The binder covers a patch of mixed helix and strand on its target, a RelE/ParE family toxin from a type II toxin-antitoxin system of Sphingomonadaceae. Hydrophobic side chains lie alongside polar and charged ones on this surface.

Target sequence: MIALRFRKEAEADLRDVVSYYRDVAPEVLPRILDDIHHALRRLQDYPQLGAAVEGRSFRRIVTLRYHFKIAYLIEEPFLTVLGIFRYQDRES

The binder is a nanobody (VHH) of 119 residues, with three variable loops called CDR1, CDR2 and CDR3.

Starting sequence: QVQLQESGGGLVQAGGSLRLSCAASGYTFSLLQMAWYRQAPGKEREFVAAINTRGRTVYADSVKGRFTISRDNAKNTVYLQMNSLKPEDTAVYYCAALALSLEGAATYWGQGTQVTVSS

The predicted pose of the binder on its target:
């Protein structure tokens, strides 16, 4: 298991996701948080699950239900979340 | 917000043991990743141990085999059992909680409890 931490940019990203969905679809927000939490818990057990991004030192995973992208680094003993975003509802 | 209160610090001789406790409130405890950090005088705050929502643990190399982190979700409490204490373990120990909430991701900190290990 690896310890989870967020960079300030990733904290702001999640705050923005929460703020947006609170305004436009508050009934979905608990499910979005569960989806993100589930993905992060998987990464703590299997840090290498995310795809290495070509030409970059970080990895990326896509959440199972709402397809949020989570960018992260493996910085033992930490998994450092760099960003959380959903880009125009794209499936890829 | 998450509120954290540490307890159990004190003075102990080298080779001794202490058990720290951290009571959490203001959030669903079973959804928090809990951790212990410490800060010695003149040094940066450093990671000690973490326990995730499923009870999996990770330790700093300097404390492996001597310290054990645990949680009791029924009591909303995380513990640090510290055995074979050394003078270099002297520090203020901080409880930390990582929450993913309706307010975003945030780390919450307790006020700390002093641990002093005499030689």
């Amino acid at each position: 298991m690896i310890a989870l931490r967020f960079r300030k940019e990733a904290e702001a990203d999640l705050r923005d996701v929460v703020s947006y969905y609170r305004d436009v679809a508050p009934e979905v927000l608990p499910r979005i948080l569960d989806d993100i939490h589930h993905a992060l818990r998987r990464l703590q057990d299997y840090p290498q699950l995310g795809a290495a991004v070509e030409g970059r030192s970080f990895r990326r995973i896509v959440t199972l239900r709402y397809h949020f992208k989570i960018a992260y680094l493996i910085e033992e003993p930490f998994l450092t979340v760099l960003g959380i975003f959903r880009y125009q509802d794209r499936e890829s | 917000q998450v509120q954290l209160q540490e307890s159990g610090g004190g003075l102990v001789q080298a080779g001794g043991s202490l058990r720290l406790s951290c009571a959490a409130s203001g959030y669903t405890f079973s959804l928090l990743q809990m951790a212990w950090y410490r800060q010695a005088p003149g040094k940066e705050r450093e990671f000690v141990a973490a326990i995730n929502t499923r009870g999996r643990t990770v330790y700093a190399d300097s404390v492996k085999g001597r310290f054990t982190i645990s949680r009791d979700n029924a009591k909303n409490t995380v513990y640090l059992q510290m055995n074979s204490l050394k003078p270099e373990d002297t520090a203020v120990y901080y409880c930390a909680a990582l929450a993913l909430s309706l307010e975003g991701a945030a780390t919450y900190w307790g006020q700390g409890t002093q641990v002093t290990v005499s030689s």

Residues are numbered sequentially along each chain, not by an antibody scheme. All structures and effects on binding described here are computed, not measured. The starting design cannot be placed reliably on the target.

## Trial 1: positions 50 and 58

Problem. A50→I and V58→L enlarge two hydrophobic side chains in the starting binder's CDR2. What does the extra bulk do?

Solution. Predicted binding is reduced, and the starting design stays. Neither design has a reliable pose, so contacts cannot explain the difference.

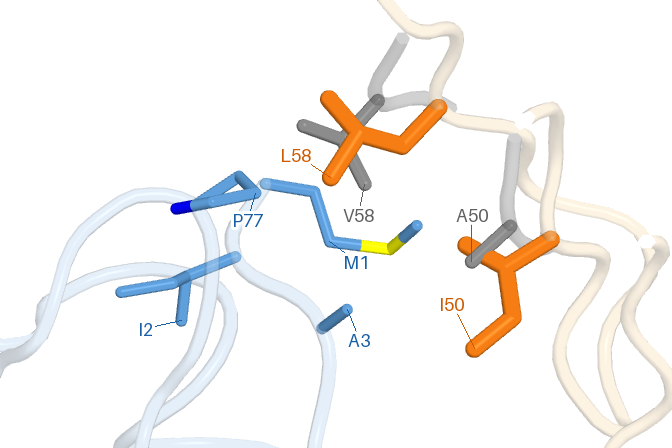
V58→L and A50→I with target M1, I2, A3 and P77, showing old side chains in gray, new ones in orange and target residues in blue. In every panel, a dashed line is a polar contact in that particular model; the text follows the consensus of the predictions, so the two can differ.

## Trial 2: positions 58 and 105

Problem. V58→I adds a carbon in CDR2, and A105→Y puts an aromatic ring in CDR3. How does the pair fare?

Solution. It ranks lower than the start and is dropped. Placement remains uncertain, and neither mutation can be singled out.

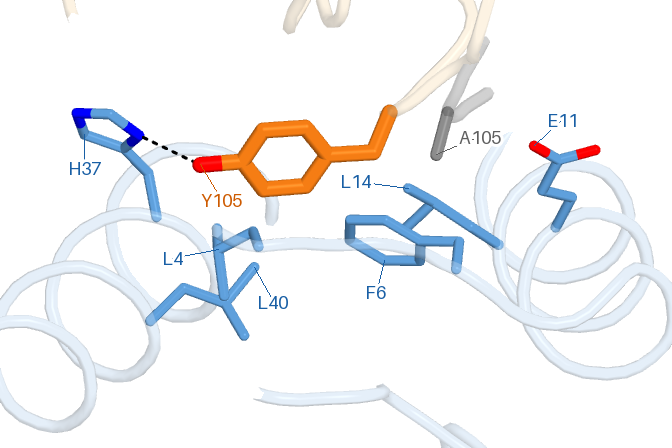
A105→Y with target L4, F6, E11, L14, H37 and L40.

## Trial 3: positions 103 and 105

Problem. In CDR3, E103→Q removes a negative charge and A105→M adds a flexible hydrophobic chain. Which way does predicted affinity move?

Solution. Predicted affinity is lower than the start's, with no dependable interface to suggest why. Neither mutation is kept.

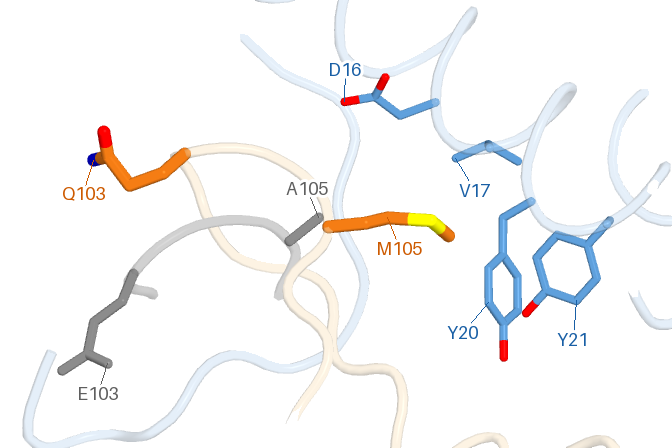
A105→M and E103→Q with target D16, V17, Y20 and Y21, the old binder overlaid on the new pose.

## Trial 4: positions 50, 103 and 107

Problem. What happens when A50→M lengthens a CDR2 side chain while E103→Q and T107→N put neutral amides in CDR3?

Solution. The combination is predicted to destabilize the complex, so the start is retained. An unresolved pose leaves the cause open.

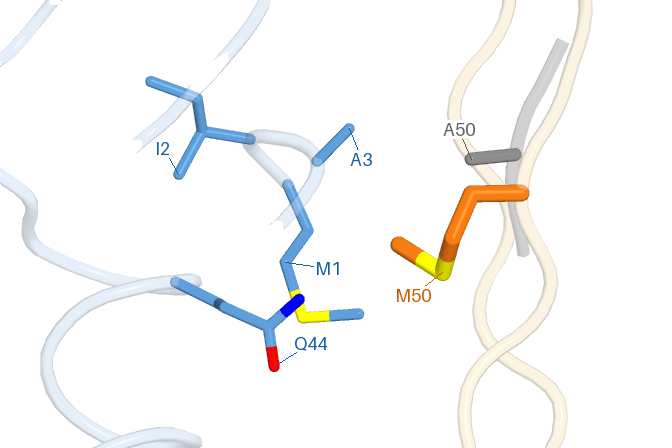
A50→M with target M1, I2, A3 and Q44.

## Trial 5: position 50

Problem. What does A50→I, a branched chain in place of a methyl group in CDR2, do alone?

Solution. It ranks lower than the start and is discarded. Each variant enlarging this residue has lost ground, hinting that a small one suits it, though no trustworthy pose supports that reading.

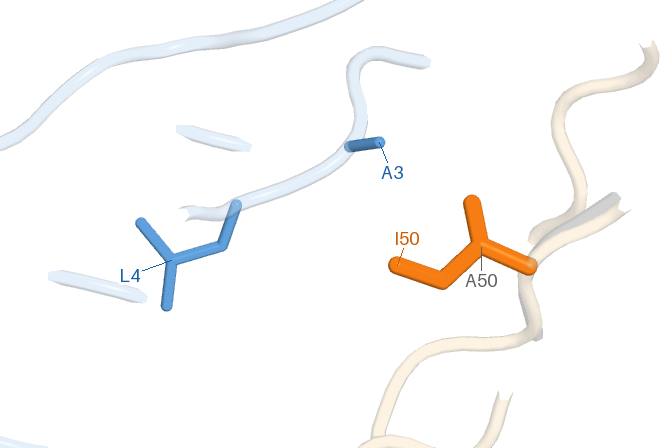
A50→I with target A3 and L4.

## Trial 6: positions 56, 58 and 98

Problem. R56→I and V58→W make CDR2 more hydrophobic, and L98→M removes a branch in CDR3. How does this compare with the start?

Solution. Predicted binding is reduced, and all three are dropped. The added hydrophobic surface brings no clear pose to interpret.

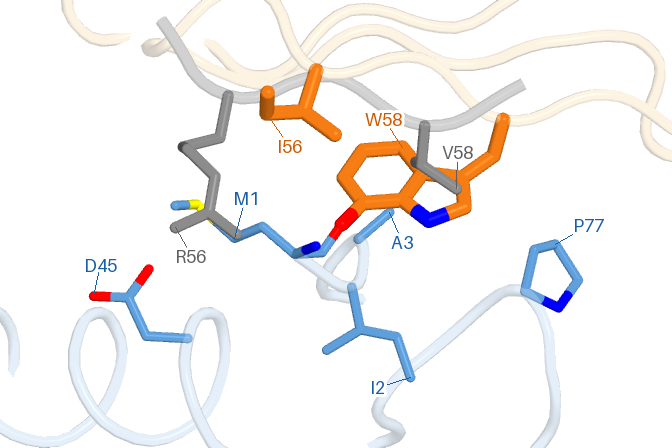
V58→W and R56→I with target M1, I2, A3, D45 and P77.

## Trial 7: position 58

Problem. Does the conservative CDR2 mutation V58→I matter by itself?

Solution. Predicted affinity is lower, leaving the start as the best design so far. With both poses uncertain, no structural reason can be given.

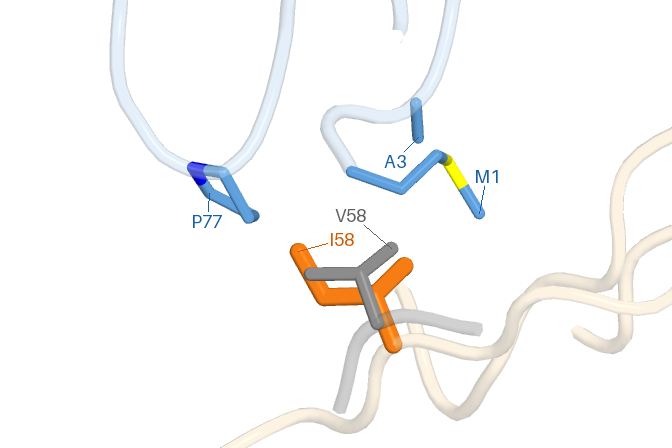
V58→I with target M1, A3 and P77.

## Trial 8: position 31

Problem. L31→I in CDR1 moves a side-chain branch closer to the backbone. What follows?

Solution. The design ranks far higher and becomes the best design so far. It now has a well-defined pose, yet binder I31 only grazes target H37, too little to explain the gain. Isoleucine restricts backbone conformation more than leucine does, so it may act by shaping the loop.

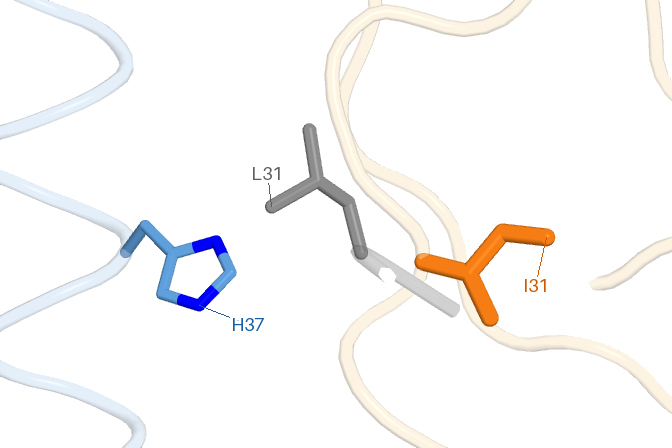
L31→I with target H37.

## Trial 9: positions 30 and 58

Problem. With binder I31 in place, S30→Y adds a ring to CDR1 and V58→I enlarges a CDR2 side chain. What is the net effect?

Solution. Predicted binding is essentially unchanged, and neither is kept. Binder S30 hydrogen-bonds to target H37, whereas the tyrosine bonds to target D34 and lies against D34 and H37. Binder position 58 keeps target M1 but trades A3 for P77. The new contacts appear to be worth about as much as the old.

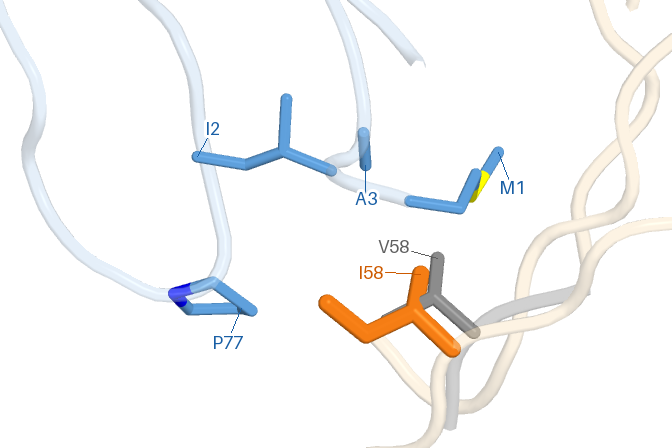
V58→I with target M1, I2, A3 and P77.

## Trial 10: positions 31, 54 and 102

Problem. I31→R adds charge to CDR1, R54→K conserves it in CDR2, and L102→F brings a ring to CDR3. How does the complex respond?

Solution. The set is predicted to destabilize it greatly and is rejected. The pose becomes unreliable, so the salt bridge from binder R54 to target D45 and the contacts of binder L102 with target R22 and L29 have no clear successors. Losing binder I31 is a plausible cause, given trial 8, but it is not isolated here.

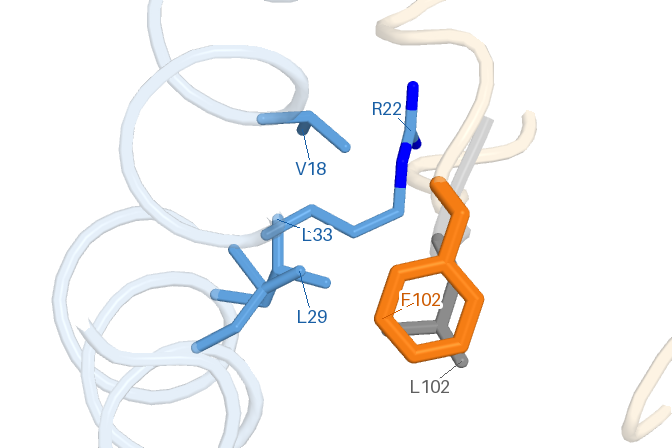
L102→F with target V18, R22, L29 and L33.

## Trial 11: position 58

Problem. How does V58→I fare alone in CDR2 of the design carrying I31?

Solution. It ranks about the same, so valine stays. Valine rests against target M1 and A3, isoleucine against M1 and P77, apparently an even exchange of nonpolar contacts. The contrast with trial 7 shows that a mutation's predicted effect depends on its background.

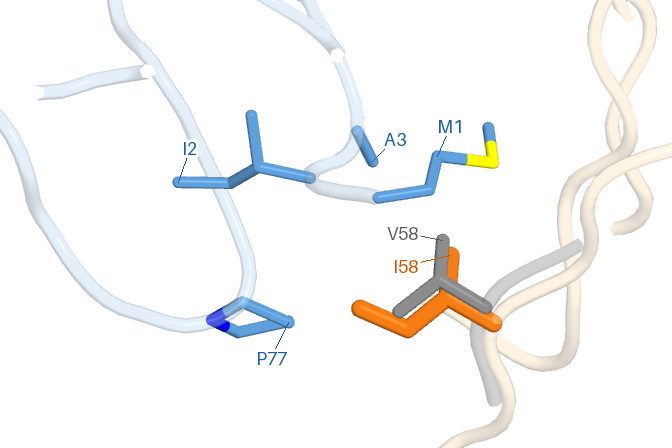
V58→I alongside target M1, I2, A3 and P77.

## Trial 12: positions 53 and 102

Problem. T53→S removes a methyl group in CDR2, and L102→I shifts a branch in CDR3. What do they do together?

Solution. Predicted affinity is higher, and both carry forward. Binder T53 only brushes target R41, while the serine hydrogen-bonds to target H37. Binder position 102 keeps its backbone hydrogen bond to target R22 but leaves L29, and binder R54 loses its salt bridge with target D45. The new hydrogen bond may outweigh these losses, although neither mutation is tested alone.

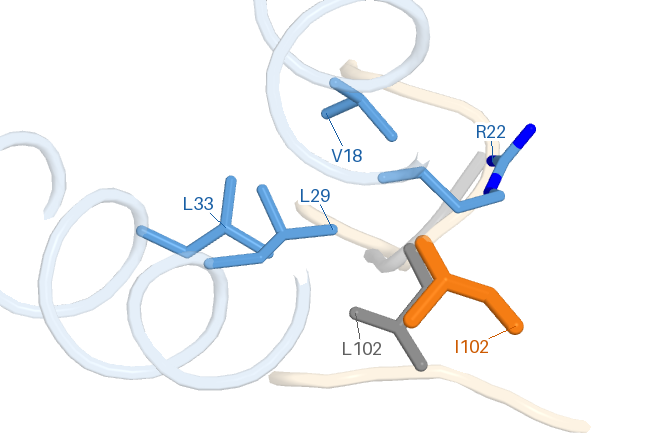
L102→I with target V18, R22, L29 and L33.

## Trial 13: positions 33 and 100

Problem. Q33→M takes an amide out of CDR1, and L100→K puts a charge into CDR3. Where does the variant rank?

Solution. It ranks far lower and is discarded, with no reliable pose. In the best design so far, binder Q33 lies against target A3 and L4 and hydrogen-bonds to target Q44 and the L4 backbone, while binder L100 meets target L14 and H37. Methionine cannot reproduce those bonds, and lysine may be costly to bury, so either could be responsible.

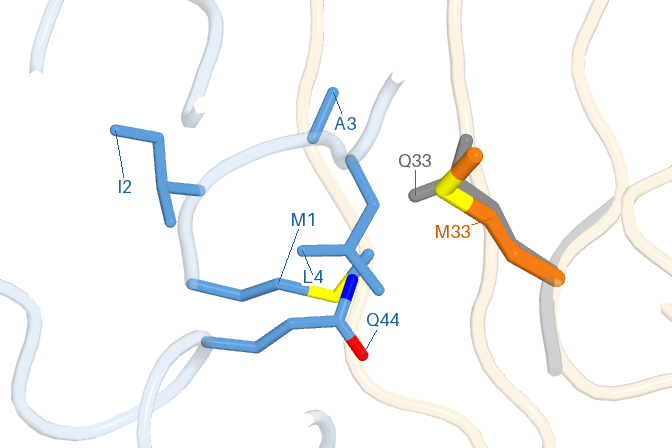
Q33→M with target M1, I2, A3, L4 and Q44, the variant overlaid on the earlier design's pose.

## Trial 14: positions 52 and 103

Problem. N52→L makes a CDR2 residue nonpolar, and E103→Q neutralizes one in CDR3. What happens to predicted binding?

Solution. Predicted binding is reduced, and the pair is dropped. Binder N52 touches target M1 and hydrogen-bonds to Q44. Leucine touches both, plus target A3, but cannot form that bond. Binder position 103 stays marginal, near target V18 and R22.

Elsewhere, binder L32 gains contact with target R41 and a backbone hydrogen bond to Q44, and binder V58 reaches target P77. However, binder F47 leaves target A3 and P77, and binder R56 loses its salt bridge with target D45. The losses seem to dominate.

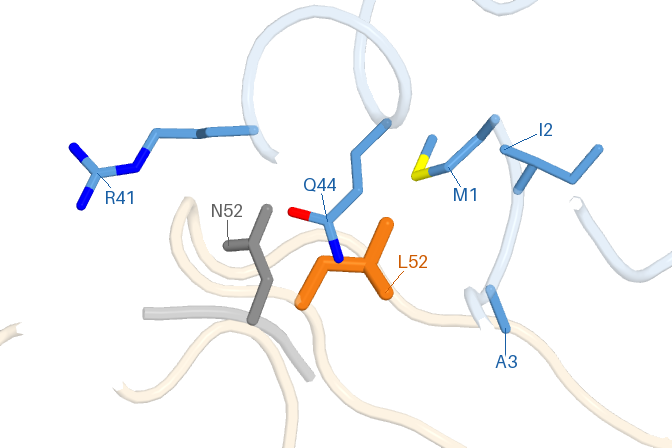
N52→L with target M1, I2, A3, R41 and Q44.

## Trial 15: positions 34, 54 and 102

Problem. M34→V shortens a CDR1 side chain, R54→G removes an arginine from CDR2, and I102→R adds one to CDR3. What results?

Solution. Predicted binding is improved, making this the best design so far. Binder R54 presses against the similarly charged target R41, which glycine hardly reaches, so repulsion may be relieved. Binder R102 keeps the backbone bond to target R22 and restores contact with L29, perhaps through its long aliphatic stem. Binder position 34 has no persistent target contact before or after. The credit belongs to the three as a set.

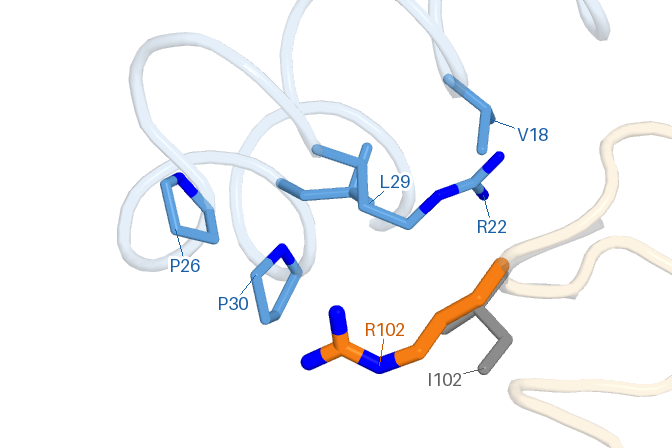
I102→R with target V18, R22, P26, L29 and P30.

## Trial 16: positions 33 and 53

Problem. Q33→M in CDR1 and S53→G in CDR2 each remove a polar group. How does predicted affinity respond?

Solution. Predicted affinity is far lower, and neither is kept. Methionine still covers target A3 and L4 and adds M1, but the hydrogen bonds to target Q44 and the L4 backbone vanish. Glycine gives up the bond to target H37 and merely skims R41, while binder L32 gains contact with target L40. Extra nonpolar contact apparently cannot replace these bonds. Both variants with Q33→M fall sharply, which implicates it without isolating it.

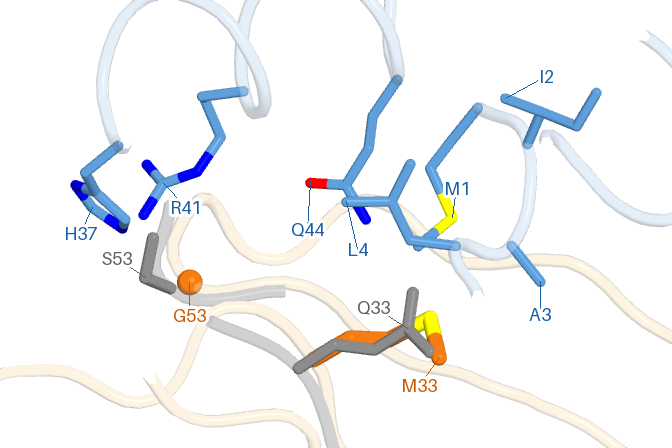
Q33→M and S53→G with target M1, A3, L4, H37, R41 and Q44.

## Trial 17: position 98

Problem. L98→Y replaces an aliphatic CDR3 side chain with a larger aromatic one. What is the effect?

Solution. Tyrosine is predicted to destabilize the complex, so leucine stays. Both contact target L4 and F6, and tyrosine also reaches R5. Binder T107 gains hydrogen bonds to target E11, but binder F47 loses target P77 and binder A105 loses target F6. The ring may displace neighboring packing that matters more than the additions.

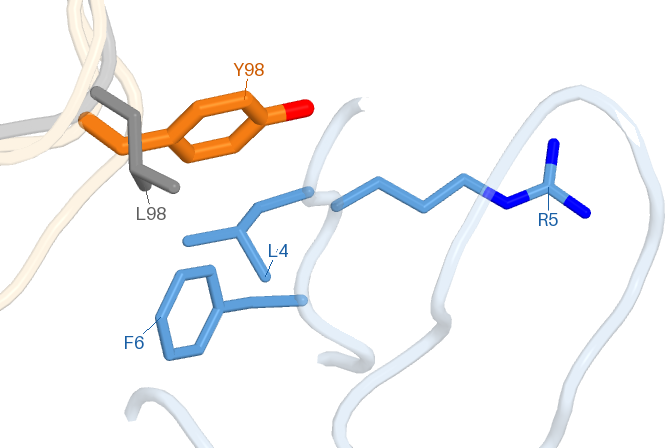
L98→Y with target L4, R5 and F6.

## Trial 18: positions 100 and 104

Problem. Within CDR3, L100→T introduces a smaller, polar residue and G104→Y a bulky one. How do they fare?

Solution. The variant ranks lower and is set aside. Threonine keeps target H37 but trades L14 for L33. Tyrosine settles against target R15, where glycine only brushes L14, R15 and V18. Binder S53 switches its hydrogen bond from target H37 to R41. As in trial 17, binder T107 bonds to target E11 while binder A105 leaves target F6, suggesting that this is a poor exchange.

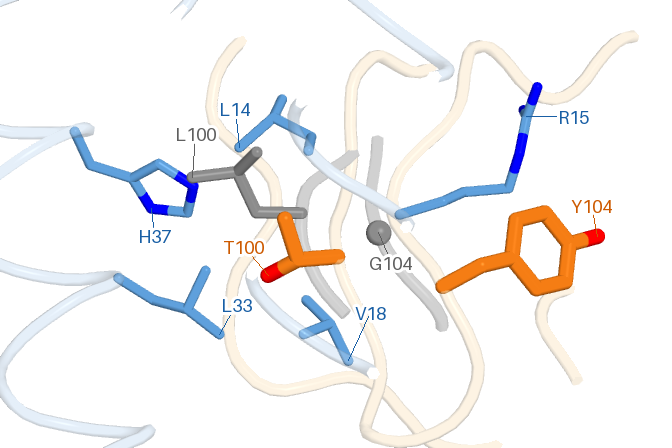
L100→T and G104→Y with target L14, R15, V18, L33 and H37.

## Trial 19: position 100

Problem. L100→I changes the shape of a CDR3 side chain but keeps it hydrophobic. What happens?

Solution. Predicted binding is about unchanged, and leucine is retained. Isoleucine holds target L14 but loses H37, while binder L32 gains contact with target L4, L40 and R41, which may compensate.

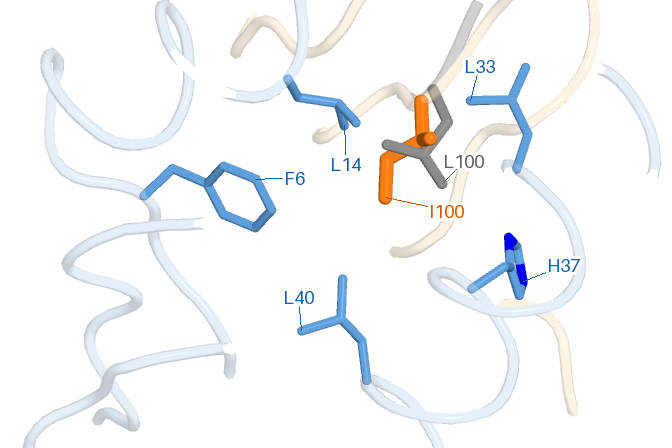
L100→I with target F6, L14, L33, H37 and L40.

## What the predictions favor

The best design overall comes from trial 15 and ranks far higher than the start. It carries L31→I, M34→V, T53→S, R54→G and L102→R.

Final sequence: QVQLQESGGGLVQAGGSLRLSCAASGYTFSILQVAWYRQAPGKEREFVAAINSGGRTVYADSVKGRFTISRDNAKNTVYLQMNSLKPEDTAVYYCAALALSREGAATYWGQGTQVTVSS

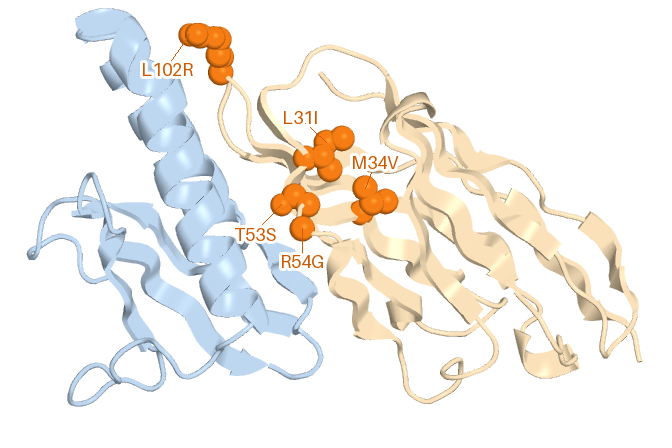
The final complex, with the target pale blue, the binder pale orange and side chains that differ from the start as orange spheres.

Over the target's strands and nearby loops, the predictions favor hydrophobic cover. Binder L98 and A105 meet target F6, binder V58 meets target M1 and A3, and the binder's framework aromatics Y37 and F47 meet target F78. Polar groups sit beside this packing: the amides of binder Q33 and N52 bond to target Q44, with Q33 also bonding to the target's L4 backbone, and binder R56 pairs with target D45.

Along the helices, the favored design offers small hydroxyl residues, S30 and S53, to target H37. Binder F29 covers target P30 and L33, and leucine or isoleucine at binder position 100 covers target L14. Binder position 102 bonds to target R22 through its own backbone, whether it is leucine, isoleucine or arginine. Isoleucine at binder position 31 gives the only gain traced to a single mutation, probably an indirect one.

The predictions argue against tyrosine at binder position 98 and, in the starting background, a larger residue at 50. Less certainly, since those mutations come in groups, they disfavor a positive charge beside target R41, a polar residue at binder position 100, and hydrophobic replacements for the amides at binder positions 33 and 52.